Nanobody variants against a Bacteroides fragilis RNA polymerase alpha C-terminal domain-containing protein

The starting design was a nanobody (VHH) against a Bacteroides fragilis protein containing a DNA-directed RNA polymerase subunit alpha C-terminal domain.

Starting design: QVQLVESGGGLVQAGGSLRLSCTASGYIFVILQLAWYRQAPGKERELVAAIEVLDREEYADSVKGRFTISRDNTKNTVSLQMDSLKPEDTAVYYCNAIGLGKNGLKYLQFWGQGTQVTVSS

Target: MTLEQADEDIPWLTVKLLSLNLLTELNLETRIKNCLRTLGIITVEDLLRYIKRGGGMRCLSGSRNFGAKSCKTLILELEKIGVMDSDGDSQLFKYIE

Backbone model:
Amino acid sequence: MTLEQADEDIPWLTVKLLSLNLLTELNLETRIKNCLRTLGIITVEDLLRYIKRGGGMRCLSGSRNFGAKSCKTLILELEKIGVMDSDGDSQLFKYIE
Amino acid sequence: QVQLVESGGGLVQAGGSLRLSCTASGYIFVILQLAWYRQAPGKERELVAAIEVLDREEYADSVKGRFTISRDNTKNTVSLQMDSLKPEDTAVYYCNAIGLGKNGLKYLQFWGQGTQVTVSS
């Protein structure tokens, strides 16, 4: 039996996760998808960049069609695929300028 | 704390079938990928099949149509059904898991010890 833990980046996984298309890959309501599209957010990378530049996930709730409930829903779907934790933080943010 | 245990390897004649199973003991907070790799003597370890996030499956070209990966999340088990086996499939097969650790801020990779598959001509 061999147990091996890596504490290093996994570059191919990072690229894959950042490239995921939020509009086609996640089970999101059409309202949420449309809001993301209007903000120019297509991929996980786009979303994380928008959040980082806006000072946190709550920057999305300034849209009249995207409230706190939509933010919670989005965080839950992102958590399911290992992109975010329940607080809206992500280790992928370190790759976002 | 996390251990991956493979089973189901063995000796089979060409054209035969085997089913590999891998069970995780312990806890992985979020599983991002479960995969099977193989390594023949003198060769590098290569990906055989993977189940990724969103249940997408990937296969090496050499096994497409013959091998099927599946998982059972209730038992933390990933399986590899191997049909139409060829002598070139002879290798040690390794279970692999990638997931998030306890605090959710670190991606972790786990490997099993491997199970031998030998396909005689």
């Amino acid at each position: 039996m061999t147990l091996e833990q890596a504490d290093e980046d996994i570059p191919w996984l990072t690229v894959k996760l950042l490239s995921l298309n939020l509009l086609t890959e996640l089970n999101l309501e059409t309202r949420i998808k449309n809001c993301l599209r209007t903000l120019g957010i297509i991929t996980v990378e786009d979303l994380l960049r928008y959040i980082k530049r806006g000072g946190g996930m709550r920057c999305l709730s300034g849209s009249r069609n995207f409230g706190a409930k939509s933010c919670k829903t989005l965080i839950l779907e992102l958590e399911k695929i290992g992109v975010m934790d329940s607080d809206g933080d992500s280790q992928l943010f370190k790759y976002i300028e | 704390q996390v251990q991956l245990v493979e089973s189901g390897g063995g000796l089979v004649q060409a054209g035969g079938s085997l089913r590999l199973s891998c069970t995780a003991s312990g806890y992985i907070f979020v599983i991002l990928q479960l995969a099977w790799y193989r390594q023949a003597p003198g060769k590098e370890r290569e990906l055989v099949a993977a189940i990724e996030v969103l249940d997408r499956e990937e296969y090496a070209d050499s096994v497409k149509g013959r091998f099927t990966i599946s998982r059972d999340n209730t038992k933390n088990t990933v399986s590899l059904q191997m049909d139409s086996l060829k002598p070139e499939d002879t290798a040690v097969y390794y279970c692999n898991a990638i997931g998030l650790g306890k605090n959710g801020l670190k991606y972790l990779q786990f490997w099993g010890q491997g199970t031998q598959v030998t396909v005689s001509s």

Numbering is sequential along each chain, not by an antibody scheme. Every structure and reported effect was computed from a model of the complex, not measured.

The nanobody's CDR2 lay against the target's Lys16, Glu25 and Ile81, with salt bridges from Glu52 and Arg56. In CDR3, Ile98 rested on the target's Trp12, and Tyr107 met its Leu13, Leu17 and Gln91 while hydrogen bonding to the backbone of its Gly82. Framework residues touched the target's N-terminus. Each variant was made from, and compared with, the parent, meaning the best design so far. Only a variant that improved on the parent replaced it.

With V30M, E52I, L105R and Q109S, the variant was seemingly a stronger binder and became the parent. In CDR2, Ile52 gave up the glutamate's salt bridge to the target's Lys16 but lay against Trp12, Leu13 and Lys16, a largely nonpolar helical surface. The binder's Leu47, Ala50 and Glu58 also closed on Trp12, although Ile98 left it and two other contacts lapsed. Arg105 made a backbone hydrogen bond to the target's Gln91, while positions 30 and 109 remained peripheral. Better burial of the tryptophan is a plausible cause, but no single edit can be credited.

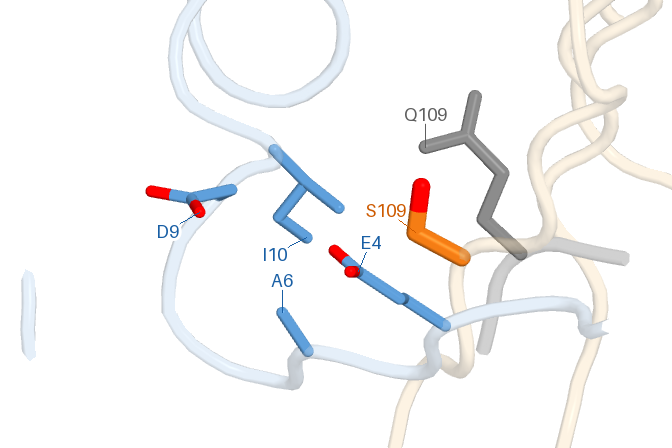
Q109S near the target's Glu4, Ala6, Asp9 and Ile10, with the old side chain gray, the new one orange and target residues blue. The close-ups each come from a single predicted structure, whose polar contacts are dashed; only those that persist from model to model count as bonds in the text.

E58V with I98G appeared to impair binding severely, leaving no reliable pose. Glu58 in CDR2 had lain against the target's Trp12 and paired with Lys16, while Ile98 in CDR3 had covered its Ile10 and Leu13. Valine cannot form that ion pair and glycine has no side chain, so either loss could have mattered.

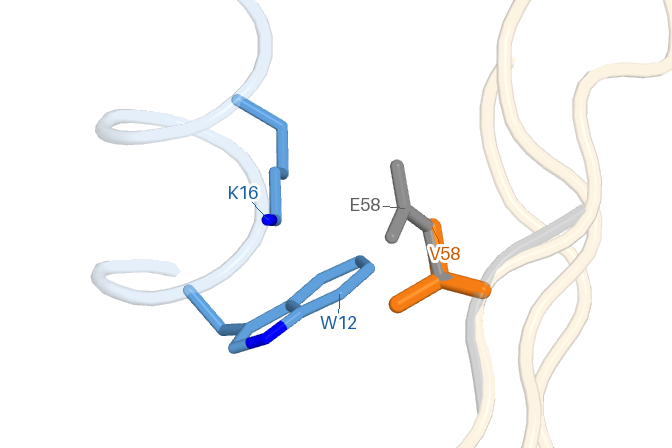
E58V laid onto the parent's pose, beside the target's Trp12 and Lys16.

The modelled interaction benefited from G99V and L108E, and both were carried forward. Neither new CDR3 residue held a steady contact, and Leu108 had only grazed the target's Gln5 and Asp7. The binder's Met30 gained a contact with the target's Lys80. The contacts explain little here, though valine may have stiffened the loop.

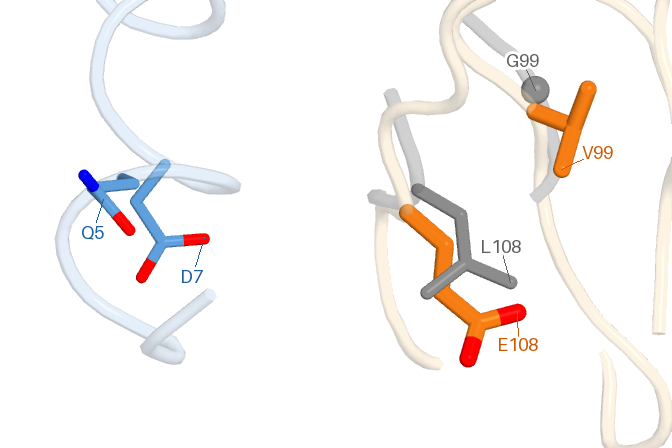
L108E and G99V, with the target's Gln5 and Asp7.

The variant carrying L32D and R56F was predicted to bind far less tightly than the parent and found no dependable pose. Aspartate put a charge where Leu32 in CDR1 had met the target's Leu13. Phenylalanine removed the CDR2 charge that had paired with the target's Glu25, next to a contact with Leu20. Both substitutions looked chemically mismatched.

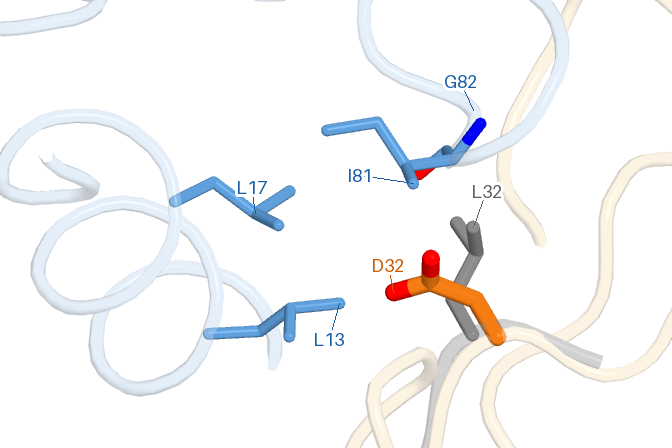
L32D laid onto the parent's pose, among the target's Leu13, Leu17, Ile81 and Gly82.

Under E58M and K106R, predicted binding was impaired. Met58 still lay against the target's Trp12 and Lys16 but lost the salt bridge, and position 106 only brushed Gln91 with either side chain. This suggests that the charge at 58 contributed something beyond packing.

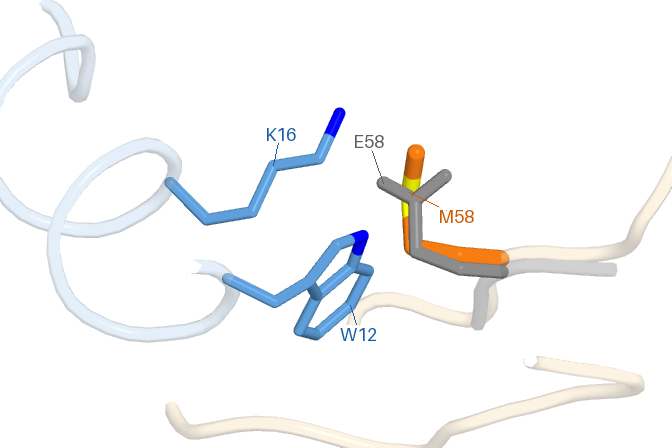
E58M beside the target's Trp12 and Lys16.

For L32M and R56K, the computed verdict was a gain, and this variant became the parent. Where leucine had reached only the target's Leu13, Met32 also reached Leu17, Ile81 and Gly82, probably because a long, unbranched side chain could follow the surface between them. Lys56 kept the arginine's contact with Leu20 and its salt bridge to Glu25, and the binder's Arg105 settled against the target's Asp85. The methionine is the likelier contributor, though it was not tested alone.

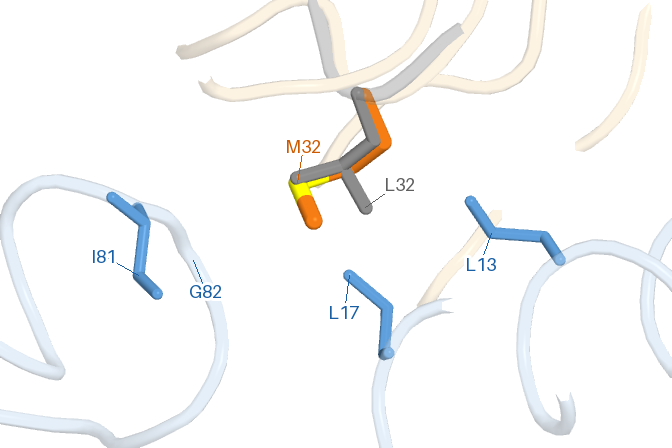
L32M among the target's Leu13, Leu17, Ile81 and Gly82.

The L34M and K56I variant was modelled as a weaker binder. Position 34 in CDR1 had no lasting contact before or after. Ile56 lost the salt bridge to the target's Glu25 and only skimmed Trp12 and Leu20. The pose moved, bringing the binder's Met30 onto the target's Gly82, which suggests that the ion pair had helped hold CDR2 in place.

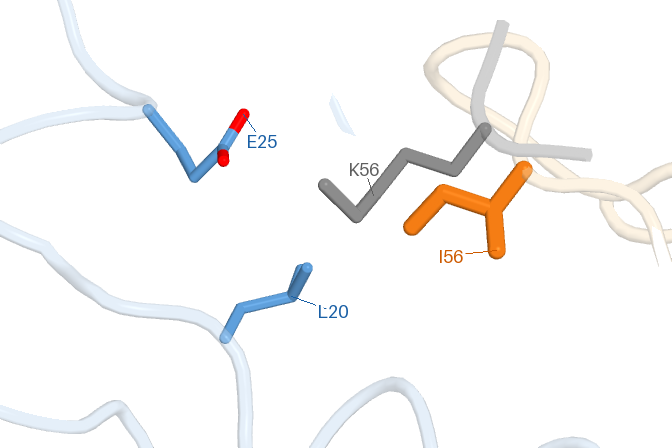
K56I near the target's Leu20 and Glu25.

L100V and Y107F together appeared to weaken binding. The shorter Val100 no longer reached the target's Gly82, and Phe107 lacked the hydroxyl to hydrogen bond with that residue's backbone. The ring added contacts with the target's Leu13 and Leu92, and its backbone bonded to Gln91, while the binder's Met30 left Lys80. The extra nonpolar contact apparently did not repay the loosened hold around Gly82.

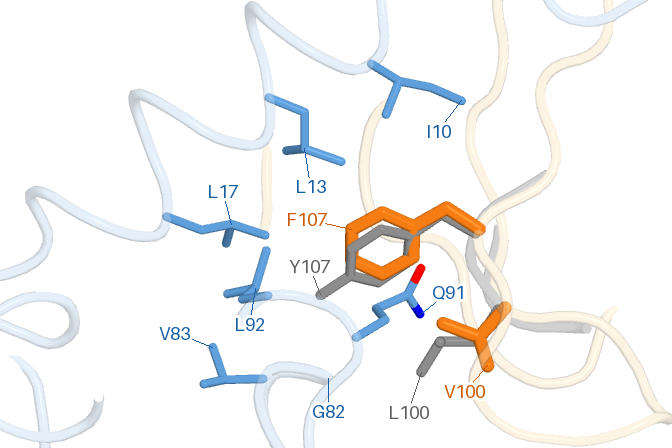
Y107F and L100V, with the target's Ile10, Leu13, Leu17, Gly82, Gln91 and Leu92.

With M32L, K56E, G104E and Y107V, the predicted interaction suffered badly and no credible pose emerged. Glu56 would face the target's Glu25, and Glu104 would sit near its Asp85, inviting repulsion at both sites. Val107 removed the ring that had covered Ile10, Leu17 and Gln91. Leucine at 32 had served in earlier parents, so it was probably not the main cause.

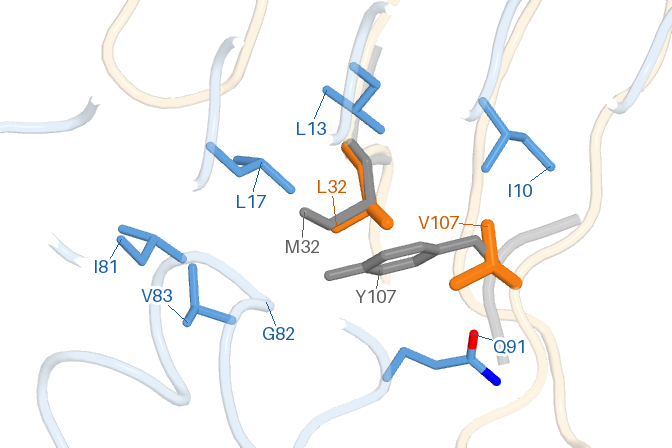
M32L and Y107V laid onto the parent's pose, near the target's Ile10, Leu13, Leu17, Ile81 and Gly82.

A variant with M30W, Q33L, I52W and K56N was expected to bind much less tightly than the parent, and its placement was uncertain. The binder's Gln33 and Ile52 had both lain against the target's Trp12 and Leu13, where a tryptophan may have been too bulky. Trp30 replaced the residue touching the target's Lys80, and Asn56 could not form a salt bridge to Glu25. These effects could not be separated.

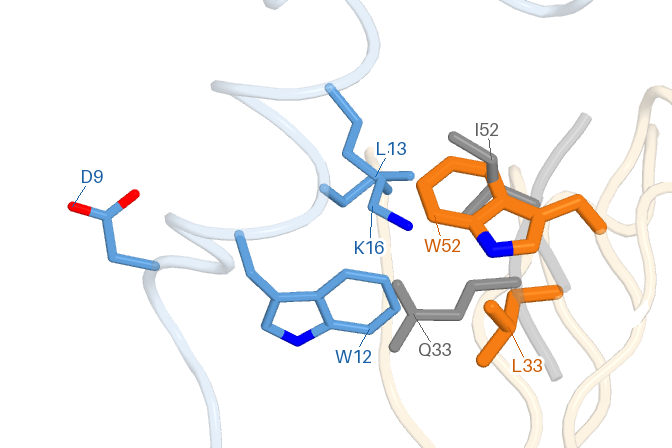
I52W and Q33L, with the target's Asp9, Trp12, Leu13 and Lys16.

Under L100I and R105G, predicted binding was essentially preserved, and the parent stayed. Ile100 only brushed the target's Gly82. Gly105 lost the arginine's salt bridges to Asp85 and Asp87 but kept the backbone hydrogen bond to Gln91. Those ion pairs therefore seemed dispensable, perhaps because water competes well for charges on a target loop.

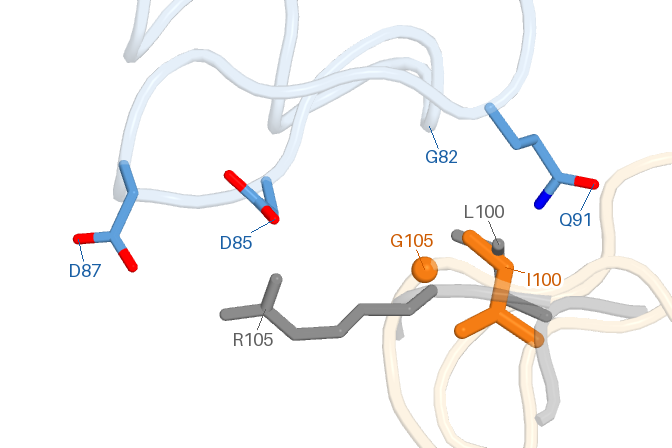
R105G and L100I, with the target's Gly82, Asp85, Asp87 and Gln91.

I52Q with L100D was computed to be a large loss, with no trustworthy pose. Glutamine put a polar group against the target's Trp12 and Leu13, and aspartate put a charge where leucine had rested on Gly82. The starting design had docked with glutamate at 52, so polarity there may not be the whole explanation.

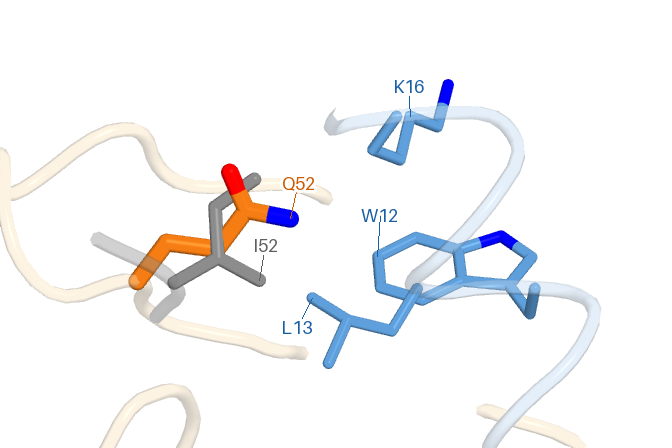
I52Q laid onto the parent's pose, beside the target's Trp12, Leu13 and Lys16.

The M30E and N96R variant was seemingly a far weaker binder. Glu30 lost the methionine's contact with the target's Lys80 despite their opposite charges. In CDR3, Asn96 had hydrogen bonded to the target's Asp9, but Arg96 lay against Ile10 instead, and the binder shifted. Arginine was probably too long to take the asparagine's place.

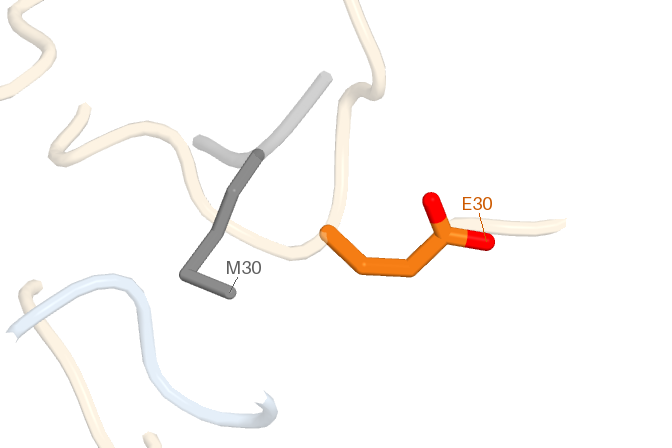
M30E, with the parent laid onto the variant's pose and no target residue near enough to draw.

M32F, I52T, R105L and Y107P appeared to damage binding heavily, and no pose could be relied on. A rigid ring replaced the methionine that had fitted between the target's Leu17 and Ile81, and threonine offered Trp12 less nonpolar surface. Pro107 removed the tyrosine's ring and its bond to Gly82. Leu105 was the least likely cause, since even glycine had been tolerated there.

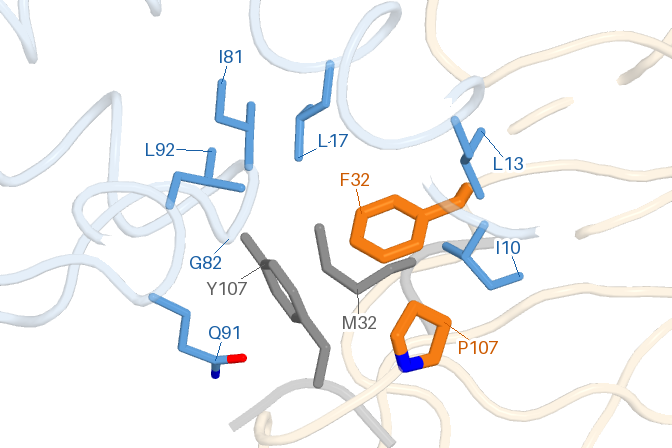
M32F and Y107P near the target's Ile10, Leu13, Leu17, Ile81 and Gly82.

The modelled interaction suffered under L100F and S109G. Phe100 still rested on the target's Gly82. Ser109 had by now come to hydrogen bond with the target's Asp9 and touch Ile10, whereas glycine merely grazed Gln5 and Ala6. The binder's Leu54 gained a contact with Glu25 and its Met30 lost Lys80. The missing serine hydroxyl is the simplest explanation.

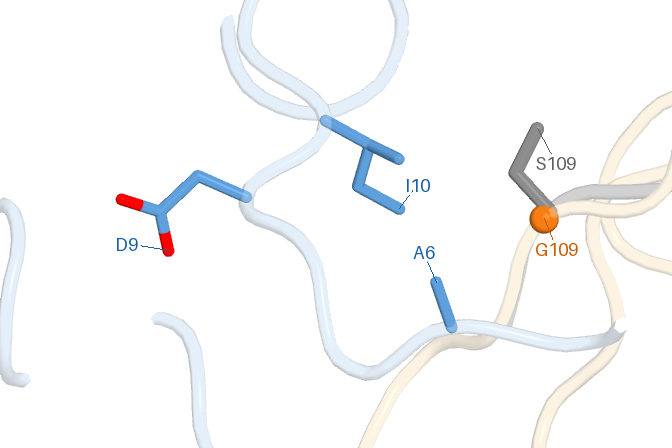
S109G near the target's Ala6, Asp9 and Ile10.

Combining L54D, I98Y, L100E and S109L gave a variant predicted to bind far less tightly, without a convincing pose. Acids replaced the leucines that had met the target's Leu20 and Ile81 (from 54) and Gly82 (from 100). Tyr98 and Leu109 may have crowded the target's Asp9 and Ile10, and Leu109 could not keep the serine's hydrogen bond.

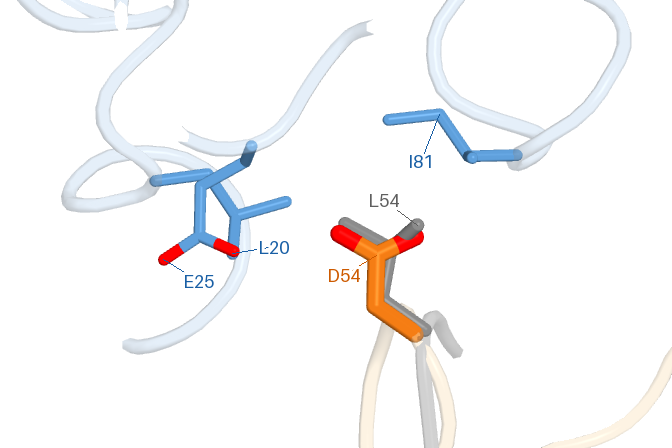
L54D laid onto the parent's pose, near the target's Leu20, Glu25 and Ile81.

Under Q33S and K106E, predicted binding improved, and the variant became the parent. Ser33 gave up the glutamine's packing against the target's Trp12 and only brushed Leu13, while position 106 still grazed Gln91. The binder's Lys56 and Asn96 drew against the target's Glu25 and Asp9, respectively, as Ile52 eased off Lys16 and Arg105 off Asp85. A smaller residue at 33 may have let its neighbors settle, but the contacts do not clearly account for the gain.

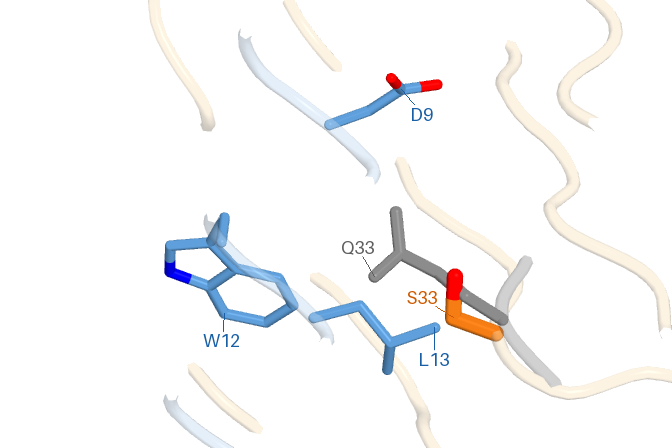
Q33S near the target's Asp9, Trp12 and Leu13.

For M30G, G104Y, E106A and F110G, the computed verdict was a large loss. Gly30 lost the methionine's light touch on the target's Glu79 through Gly82, Tyr104 came to rest on Asp85, and contacts at 106 and 110 were unchanged. The pose moved: the binder's Tyr37 bonded to Trp12 and Leu100 met Gly82, but Glu58 left Trp12 and Asn96 left Asp9. Moving glycines in and out of the loops may have altered their shape.

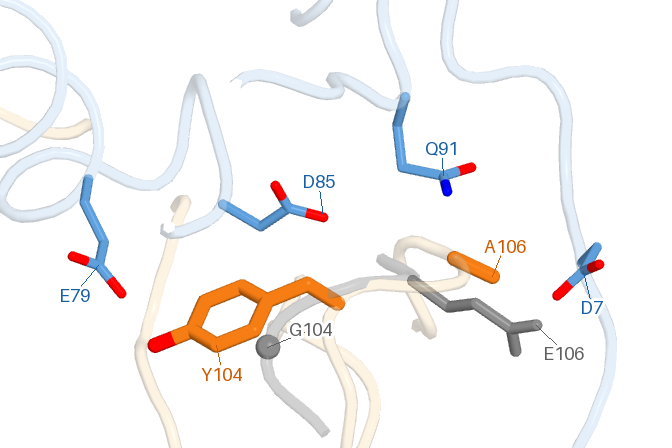
G104Y and E106A, with the target's Asp7, Glu79, Asp85 and Gln91.

The best design was the parent formed by Q33S and K106E, which also carried V30M, L32M, E52I, R56K, G99V, L105R, L108E and Q109S. It was predicted to bind far better than the start, with a confidently modelled interface.

Final design: QVQLVESGGGLVQAGGSLRLSCTASGYIFMIMSLAWYRQAPGKERELVAAIIVLDKEEYADSVKGRFTISRDNTKNTVSLQMDSLKPEDTAVYYCNAIVLGKNGREYESFWGQGTQVTVSS

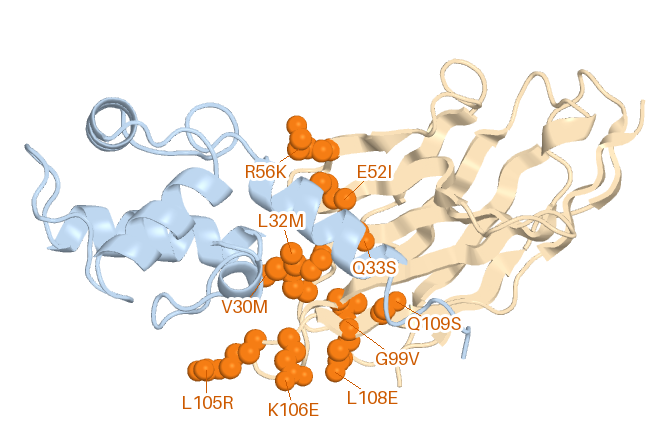
The final complex, with the target pale blue, the binder pale orange and side chains that differ from the start as orange spheres.

The predictions favored a binder that covered the target's Ile10, Trp12, Leu13 and Leu17 and the neighboring Ile81 and Gly82 with nonpolar side chains of moderate size. The binder's Leu47, Ala50 and Ile52 surrounded Trp12, Ile98 covered Ile10 and Leu13, a flexible Met32 reached Leu17 and Gly82, and Val53 and Leu54 met Ile81. Position 107 did best as tyrosine, supplying both a ring and a hydrogen bond to the Gly82 backbone.

Around that core, the models favored a positive residue at binder position 56 for the target's Glu25, glutamate at 58 for Lys16, and small hydrogen-bonding residues at 96 and 109 for Asp9. The salt bridges from 105 appeared optional. They disfavored variants with acids at 32, 54, 56 or 100, greater bulk at 32, 52, 96 or 98, or the loss of those polar partners. Because every edit came with others, these preferences remain inferences from combinations.